# Mutational analysis of an antibody Fv designed against a HesB/YadR/YfhF family protein

The target is a HesB/YadR/YfhF family protein from Bacillaceae.

Target sequence: MTISIDQNAYKWFEKEFEIPKPFFIRLYPQYAGFGDKNKGYSLAFSLETPTIAAQQQEIDGITFYVESNDTWFFDETDVEIKYSDAVQEIIAAYKEHH

Starting Fv, numbered sequentially along each chain: VH: EVQLVQSGAEVKKPGESLKISCRGSGYSYSFNVVGWVRQMPGKGLEWMGIILRFNSFTRYSPSFQGQVTISADKSINTAYLQWSSLKASDTAMYYCARYVFVMTGSSHLIDYWGQGTLVTVSS VL: DIQMTQSPSSLSASVGDRVTITCRASQSIRKYLNWYQQKPGKTPKLLIYAVSKLESGVPSRFSGSGSGTDFTLTISSLQPEDFATYYCQQHKGVLRLSFGQGTKVEIK

Predicted structure:
């Protein structure tokens, strides 16, 4: 699996956080406990330093990464982190890879 | 299980210093963004500020900038709130809080609260 | 700074009543709004995030709506355990928060 961060998502993180670089964004699966037991896990992020990263991408002092213990969530997929103008949110897009 | 355990209640006199603590325990993987919230007797919740534990970066509410110090100890999973010189008006309940980000709605929320530390400052 | 003003500051209601609490932001916060409940002597508890999404374990009698500057928390049929103080909280701007002043729901 690979991680890609589109330019608008990067700008969103940089602008919204306004914290000193360098910093790290951990992407991780979080069990969706919100009233709907059929959703399973969703993607979340936090400001953490890596322990054993399986995948990472650095853009201008911000490192986006997934820990080795979390790779099960992606099931042989590639992940693109995007900013959606339509819903005005950061979203994750998944693609099967070969 | 995630728990935020705060230090015990304090009774102090004006002019004294104080440092209270908040320790994350259990599986607090994302206990890297810790906030503090004040609640004065009979009043509402007031956000004081946050700390990123990994680099000690702090962000304060304008009302609290220069009034308190937020700090952390990476080695023992603990955040602190500190006064150099307490005033009677600092009498309040102080909560620590775990601040998290979820993709749904690009939401930033407090999902776990400490039990609170009551600070009483009186002559 | 974004100021959050709740209305009313307190209300009295009976079990079974429909309760509506409003929250106004001094500028648009789009959908960056959460609601918390605090019972006397207890720590606050997240009820709703992203305006309308219920936190796990929150009864379906709670609902949230609104966007921009005007937001509403509704309790469709008030229960004895719902007597508490409710707070809205904005998070426009990551790592920056503010709370409304609270709305106390009391027994009539």
């Amino acid at each position: 699996m690979t991680i890609s961060i589109d330019q608008n998502a990067y700008k969103w993180f940089e602008k919204e956080f306004e914290i000193p670089k360098p910093f790290f964004i951990r992407l991780y699966p979080q069990y969706a406990g919100f009233g709907d037991k059929n959703k399973g896990y969703s993607l979340a992020f936090s400001l953490e330093t890596p322990t054993i990263a399986a995948q990472q991408q650095e853009i201008d002092g911000i490192t986006f990464y997934v820990e080795s213990n979390d790779t099960w969530f992606f099931d042989e997929t590639d992940v693109e982190i995007k900013y959606s103008d339509a819903v005005q949110e950061i979203i994750a897009a998944y693609k099967e890879h070969h | 299980e995630v728990q935020l355990v705060q230090s015990g209640a304090e009774v102090k006199k004006p002019g004294e210093s104080l440092k209270i603590s908040c320790r994350g325990s259990g599986y607090s993987y994302s206990f890297n963004v810790v906030g503090w919230v004040r609640q004065m007797p009979g009043k509402g919740l007031e956000w004081m500020g946050i700390i990123l534990r990994f680099n000690s970066f702090t962000r304060y509410s304008p009302s609290f900038q220069g009034q308190v110090t937020i700090s952390a100890d990476k080695s023992i999973n603990t955040a602190y709130l500190q006064w150099s010189s307490l005033k009677a008006s600092d009498t309040a309940m102080y909560y620590c809080a775990r601040y998290v980000f979820v993709m749904t709605g690009s939401s930033h929320l407090i999902d776990y609260w400490g039990q609170g530390t009551l600070v009483t400052v009186s002559s | 700074d974004i100021q959050m003003t709740q209305s009313p500051s307190s209300l009295s209601a009976s079990v079974g009543d429909r309760v509506t609490i409003t929250c106004r932001a001094s500028q648009s916060i789009r959908k960056y709004l959460n609601w918390y409940q605090q019972k006397p002597g207890k720590t606050p508890k997240l009820l709703i995030y992203a305006v309308s999404k219920l936190e796990s374990g929150v009864p379906s009698r709670f609902s949230g709506s609104g966007s921009g500057t005007d937001f509403t928390l509704t309790i469709s049929s008030l229960q004895p355990e719902d007597f508490a103080t409710y707070y809205c909280q904005q998070h426009k701007g990551v790592l920056r928060l503010s709370f409304g002043q609270g709305t106390k729901v009391e027994i009539k």

All structures and outcomes here are computed predictions, and none has been confirmed by experiment.

## VH F54V+G105K

The first candidate alters VH F54, which rests against target F23, L47 and T49, and VH G105, whose backbone hydrogen-bonds to target E89. Against the target, this form is predicted to perform worse than the starting design. V54 only grazes target F24 and T49, K105 finds no lasting partner, and the pose shifts, with VH S106 losing its hydrogen bond to the target I90 backbone. Either reduced hydrophobic coverage or a disturbed CDR-H3 could be responsible.

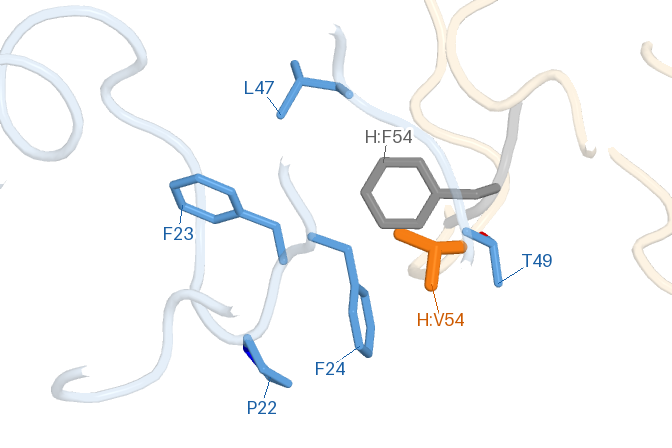
VH F54V is shown with the old side chain in gray, the new one in orange and target residues, including F23, L47 and T49, in blue. Each close-up shows one of several predicted models, with close polar atoms joined by dashes; the discussion ignores those that don't recur across predictions.

## VL L54D+S56N

VL L54 brushes target F34 and G35, while VL S56 lies against target G33. Modelled in complex with the target, the L54D+S56N variant seems no different as a binder from the starting design. D54 stays in light contact with target F34, and N56 skims target Y31 and A32, suggesting that this edge of CDR-L2 contributes little.

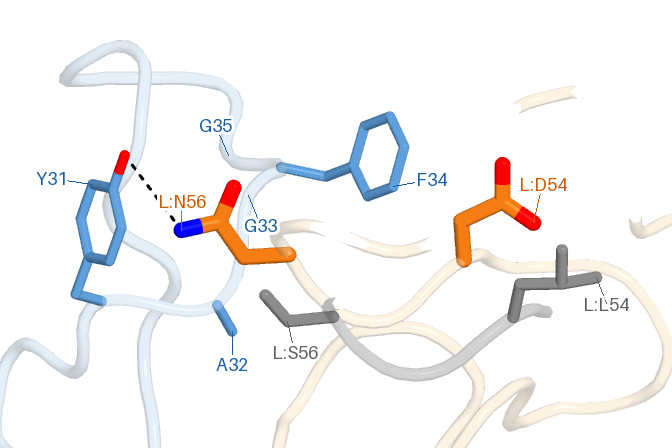
VL L54D+S56N is shown beside target residues Y31 to G35.

## VH M103E + VL V94T

VH M103 sits among target L43, F45, I81 and I90. VL V94 contacts target E16 and F17 and shares a backbone hydrogen bond with the former. The predicted effect of the two mutations is to weaken binding. T94 keeps both neighbours, but E103 leaves the hydrophobic cluster and bonds through its backbone to target Q30. The pose shifts, and CDR-H3 loses its hydrogen bonds to target E89 and I90. The cost of burying a carboxylate makes M103E the likelier cause, although it is not tested alone.

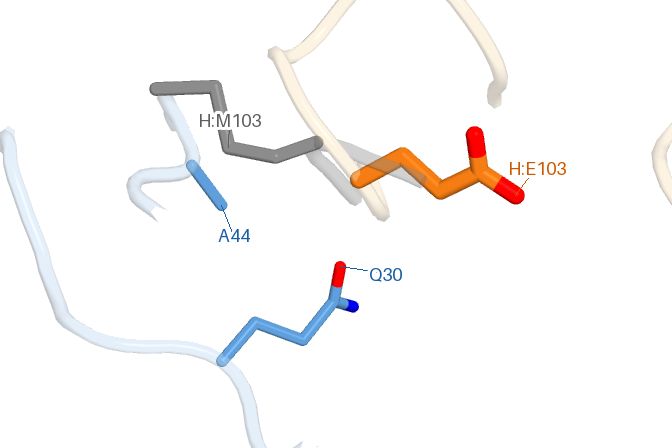
VH M103E is shown near target Q30 and A44, with the old binder laid onto the new pose.

## VH N32E+N55D

VH N32 lies against target E48, and VH N55 just reaches target P20. With N32E+N55D, computed binding comes out weaker than for the starting design. E32 remains against target E48, D55 has no stable contact, and VH F54 parts from target F23. Repulsion between the two glutamates is plausible, as is loosened CDR-H2 packing.

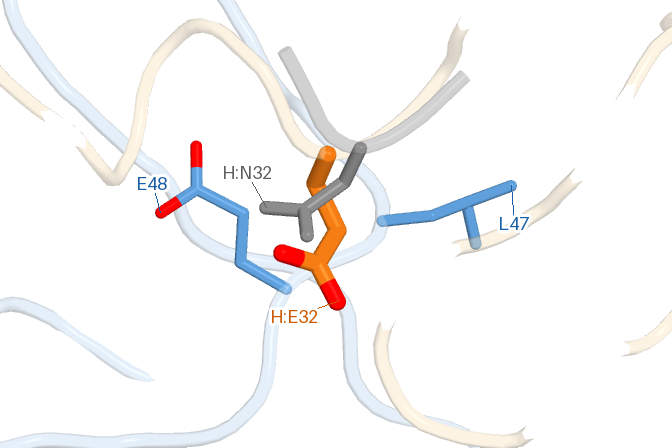
VH N32E is shown with target L47 and E48.

## VH Y29R + VL S56I

This candidate replaces VH Y29, which leans on target R26, and VL S56, beside target G33. With both mutations in place, the modelled binder appears to match the starting design. R29 forms salt bridges with target E48 and E67, and I56 settles against target A32. The new arginine also lies close to target R26, whose like charge may cancel the benefit.

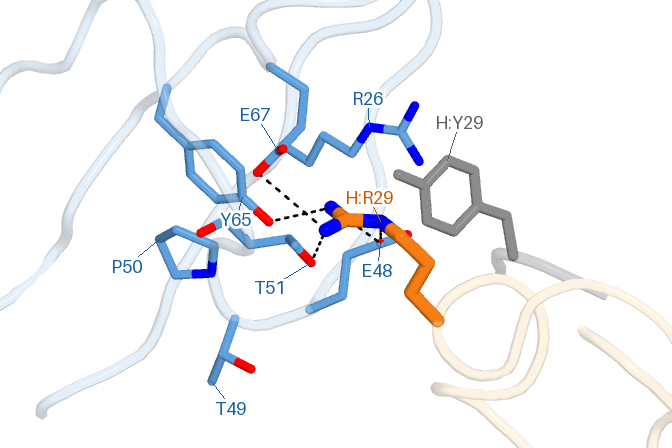
VH Y29R is shown among target residues including R26, E48 and E67.

## VH V102L + VL E55Q

VH V102 makes glancing contact with target Q30 and A44, as VL E55 does with target F34. The V102L+E55Q form is predicted to perform on a par with the starting design. L102 reaches target Q30 and L43 to F45, all lightly, and Q55 has no steady partner. VH M103 gains a backbone hydrogen bond with target L43, while VL K31 loses its salt bridge to target E89, so gains and losses may balance.

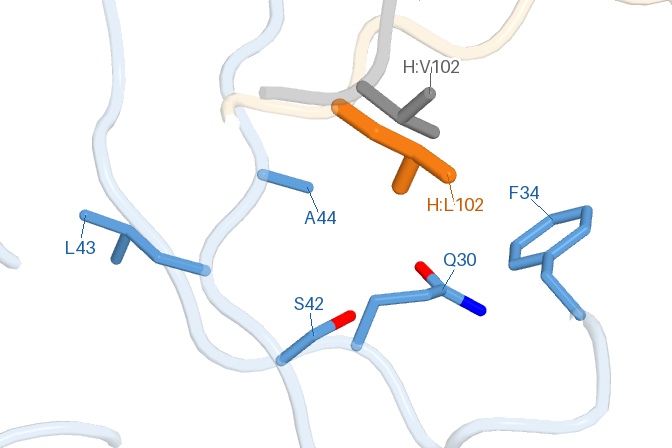
VH V102L is shown with target Q30, F34, S42, L43 and A44.

## VH Y29T + VL L54F

Here the mutated residues are VH Y29, against target R26, and VL L54, at the fringe of target F34 and G35. In the model, the variant seems to bind no differently from the starting design. Neither new side chain holds a contact, although hydrogen bonds appear between VH M103 and target L43 and between VH D111 and target Q30. The tyrosine's packing therefore looks dispensable, or at least easily compensated.

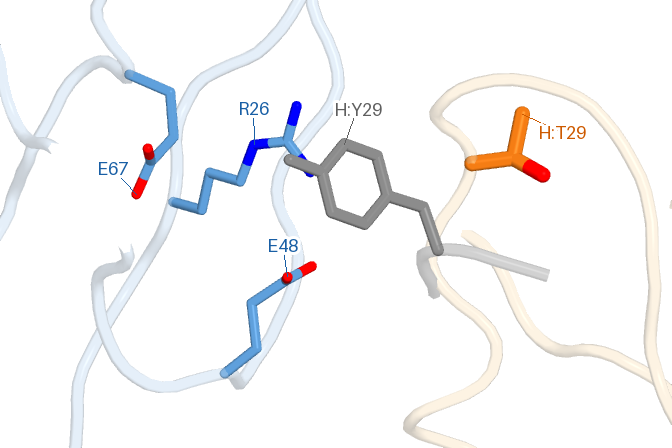
VH Y29T is shown with target R26, E48 and E67.

## VL K53N+E55Q

VL K53 has no persistent contact with the target, and VL E55 only brushes target F34. The expected effect of K53N+E55Q is to leave binding as it is. Neither amide engages the target, which fits a peripheral location. VL K31 again loses its salt bridge to target E89 without evident cost, suggesting that this pairing is not essential.

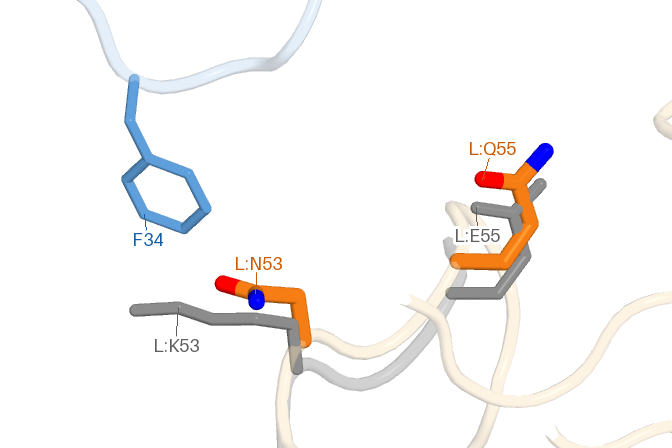
VL K53N+E55Q is shown with target F34.

## VL L54V+S56T

Two β-branched residues replace VL L54, loosely touching target F34 and G35, and VL S56, against target G33. With L54V+S56T, predicted binding comes out about equal to that of the starting design. V54 loses contact, while T56 hydrogen-bonds to the target A32 backbone. A bond at the rim may gain little because it merely replaces one to water.

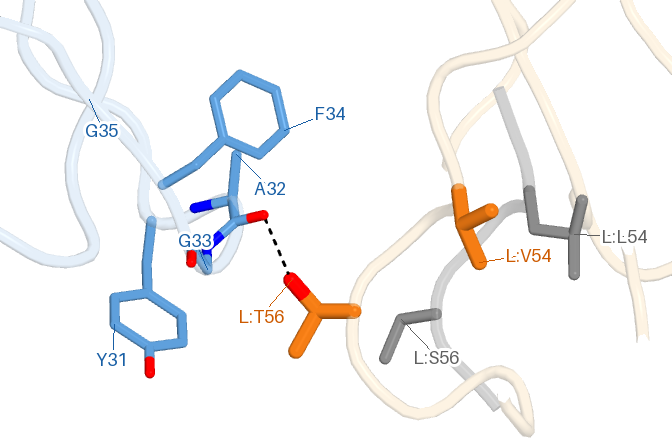
VL L54V+S56T is shown alongside target residues Y31 to G35.

## VH G105K + VL Y32W

VH G105 bonds through its backbone to target E89, and VL Y32 grazes target Q88. With G105K+Y32W in place, the modelled binder appears to underperform the starting design. W32 lies against target E89, K105 scarcely reaches target A32, and VH S106 loses its bond to target I90. Both G105K candidates lose that bond and bring VH T104 onto target S42, which suggests, without isolating it, that the lysine distorts the loop.

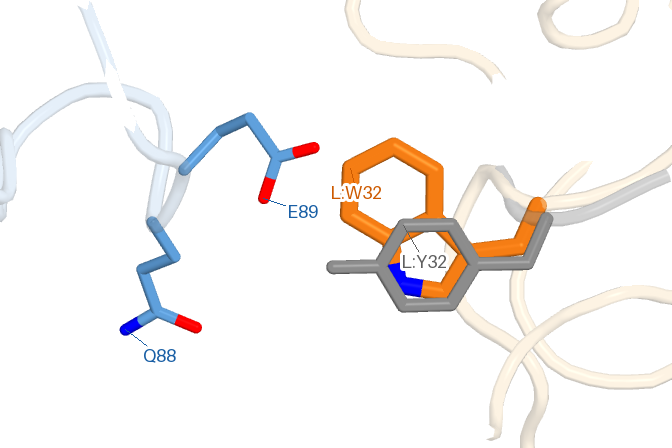
VL Y32W is shown with target Q88 and E89.

## VH F101Y + VL Y32P

VH F101 rests on target F45, and VL Y32 lightly touches target Q88. Against the target, the F101Y+Y32P form is predicted to perform worse than the starting design. Y101 retains target F45, adds a backbone hydrogen bond to it and reaches target W12. P32 makes no stable contact, however, and both VH G105 and VL K31 let go of target E89. Proline may reshape CDR-L1, or the added hydroxyl may suit its aromatic surroundings poorly.

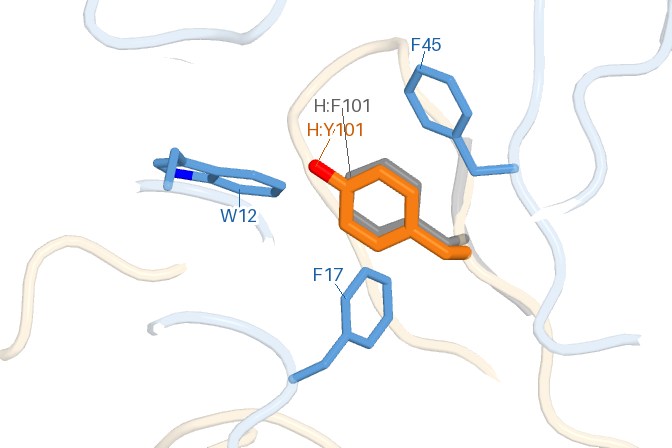
VH F101Y is shown with target W12, F17 and F45.

## VH N32P+V102L

VH N32 contacts target E48, while VH V102 skims target Q30 and A44. Modelled in complex with the target, the N32P+V102L variant is seemingly a stronger binder, and it becomes the best design so far. P32 stays against target E48, L102 now sits firmly on target Q30, and VH M103 bonds to the target L43 backbone, although VH G105 loses its bond to target E89. Since V102L brought no gain alongside VL E55Q, the proline may matter, perhaps by stiffening CDR-H1, but the pair could also act together.

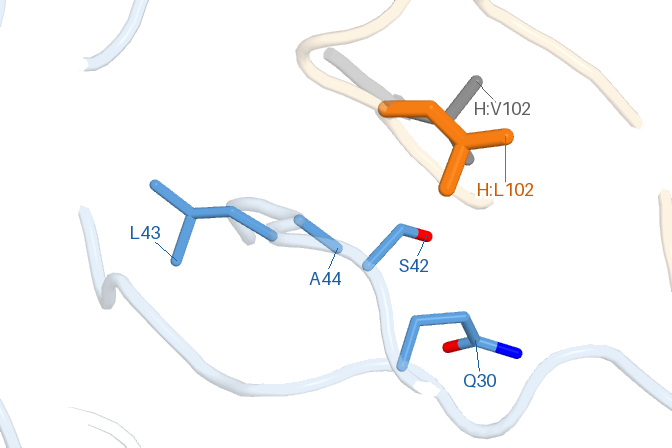
VH V102L is shown with target Q30, S42, L43 and A44.

## VH S30L+V33K

In the design carrying N32P+V102L, VH S30 hydrogen-bonds to target E48 and VH V33 lies against target L47. The predicted effect of S30L+V33K is to weaken binding greatly. Both interactions disappear, leaving L30 in faint contact with target R26 and K33 with target F45 and S46. VH L52 also separates from target I19, and VH F101 from target F17. A charge at this hydrophobic patch probably disrupts the surrounding packing, compounding the lost hydrogen bond.

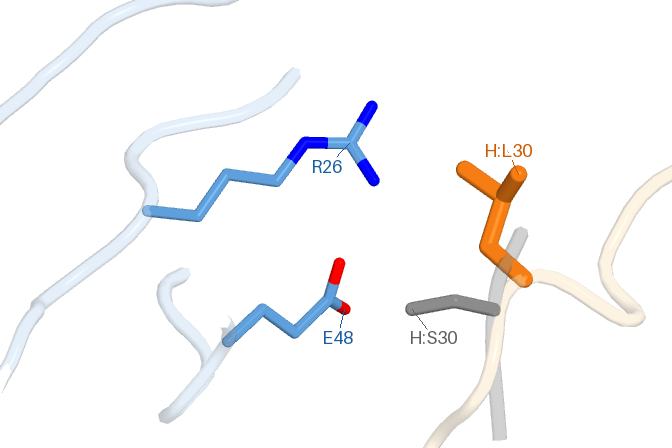
VH S30L is shown with target R26 and E48.

## VH R98M+F101E

VH R98 just reaches target Q30, whereas VH F101 now nestles among target F17, F45 and L47 and pairs with the F45 backbone. With R98M+F101E, computed binding comes out far weaker than for the best design so far. M98 has no lasting contact, and E101 keeps only its packing against target F45. As the pose shifts, VH S30, V33 and M103 lose interactions too. Exchanging an aromatic ring for a charge in a nonpolar site is the likeliest explanation.

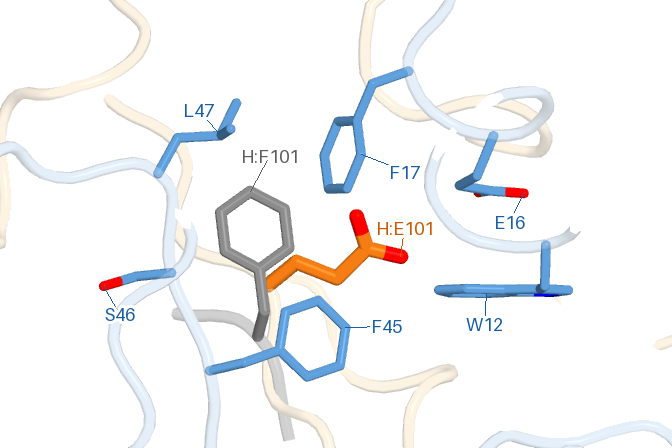
VH F101E is shown among target residues including W12, F17, F45 and L47.

## VH T104E + VL V94S

VH T104 has no steady partner, and VL V94 lies against target E16 and F17. With T104E+V94S in place, the modelled binder appears to outbind the best design so far, and both mutations are carried forward. S94 hydrogen-bonds to target E18 and pairs with the target E16 backbone, while VH H108 gains contacts with target E16 and F17. A small polar residue may suit this acidic stretch and leave room for the histidine. E104 makes no stable contact here, so any contribution from it is unexplained.

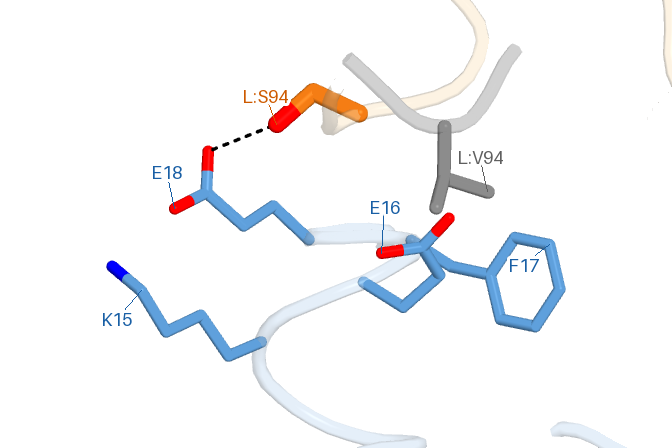
VL V94S is shown with target residues K15 to E18.

## VH D111I + VL Y32R

VH D111 does not steadily engage the target, and VL Y32 only brushes target W12 and Q88. The D111I+Y32R form is predicted to perform better than the best design so far, which it replaces. R32 forms salt bridges with target E16 and E89, while I111 remains out of contact. In a shifted pose, VH P32 gains target S46 and L47 and VH V100 gains target Q30, whereas VH F101 leaves target L47 and VH S106 leaves target W12 and I90. Charge complementarity is the most direct explanation, though I111 could influence the loop's shape.

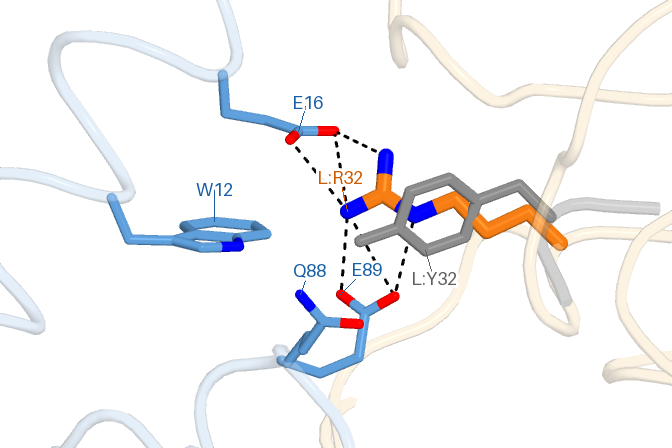
VL Y32R is shown with target W12, E16, Q88 and E89.

## VH S107R + VL R32Y

VH S107 now fits against target W12 and I90 and hydrogen-bonds to target E89 and the I90 backbone, while VL R32 bridges target E16 and E89. As modelled, the S107R+R32Y variant is seemingly a weaker binder than the best design so far and is not retained. R107 lies against target F34 instead, and the restored tyrosine only grazes target Q88 and E89. Arginine is probably too large for the serine's niche, but its effect cannot be separated from the loss of the salt bridges.

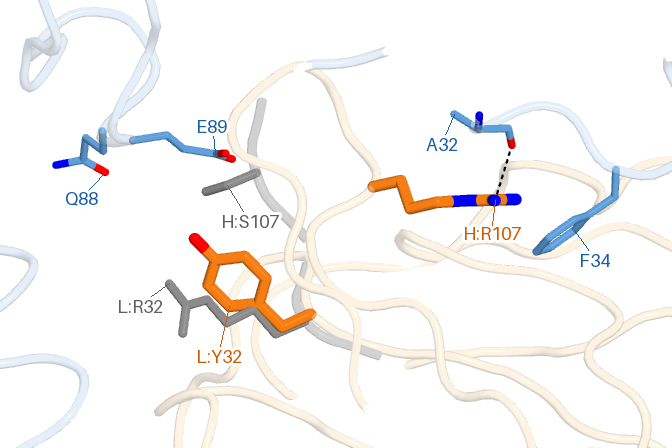
VH S107R + VL R32Y is shown near target A32, F34, Q88 and E89, with the old binder laid onto the new pose.

## VH N32P+V102L+T104E+D111I + VL Y32R+V94S

The best design overall carries these six mutations. It is predicted to bind far better than the starting Fv, and its interface is modelled with confidence.

Final sequence: VH: EVQLVQSGAEVKKPGESLKISCRGSGYSYSFPVVGWVRQMPGKGLEWMGIILRFNSFTRYSPSFQGQVTISADKSINTAYLQWSSLKASDTAMYYCARYVFLMEGSSHLIIYWGQGTLVTVSS VL: DIQMTQSPSSLSASVGDRVTITCRASQSIRKRLNWYQQKPGKTPKLLIYAVSKLESGVPSRFSGSGSGTDFTLTISSLQPEDFATYYCQQHKGSLRLSFGQGTKVEIK

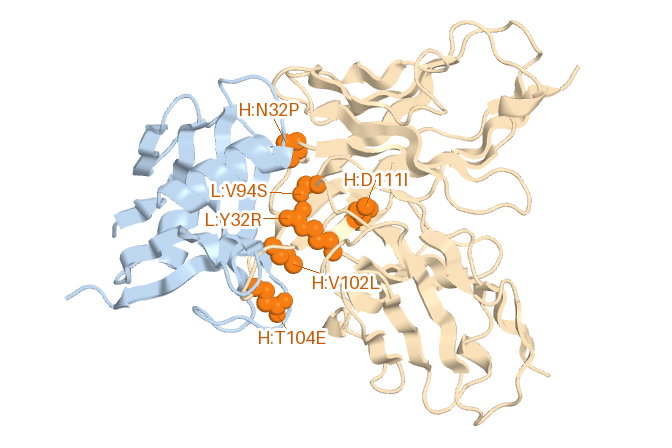
The whole final complex is shown with the target in pale blue, the binder in pale orange and side chains that differ from the start as orange spheres.

The predictions favor a binder with a hydrophobic centre. An aromatic VH F101 meets target F17 and F45, and the flexible, nonpolar VH M103 reaches among target L43, F45, I81 and I90, with both residues also hydrogen-bonding to the backbone of a target strand. Nonpolar VH V33, L52, F54 and F57 cover the adjoining surface around target I19, F23 and L47.

Around this centre, they favor small polar residues and a well-placed positive charge: serine at VH 30 for target E48, serine at VH 107 for target E89 and I90, and arginine at VL 32 between target E16 and E89. Proline at VH 32 with leucine at VH 102 is also favored, as is serine at VL 94 with glutamate at VH 104, which lies against target F34 in the final model. Each gain comes from a pair of mutations, so individual credit remains uncertain.

The same predictions argue against charges at VH 33, 101 and 103, an acid at VH 32 beside target E48, long basic residues at VH 105 and 107, and possibly a smaller side chain at VH 54. VH 29 and VL 53 to 56 tolerate varied substitutions, but none of those tried brings a predicted gain in binding.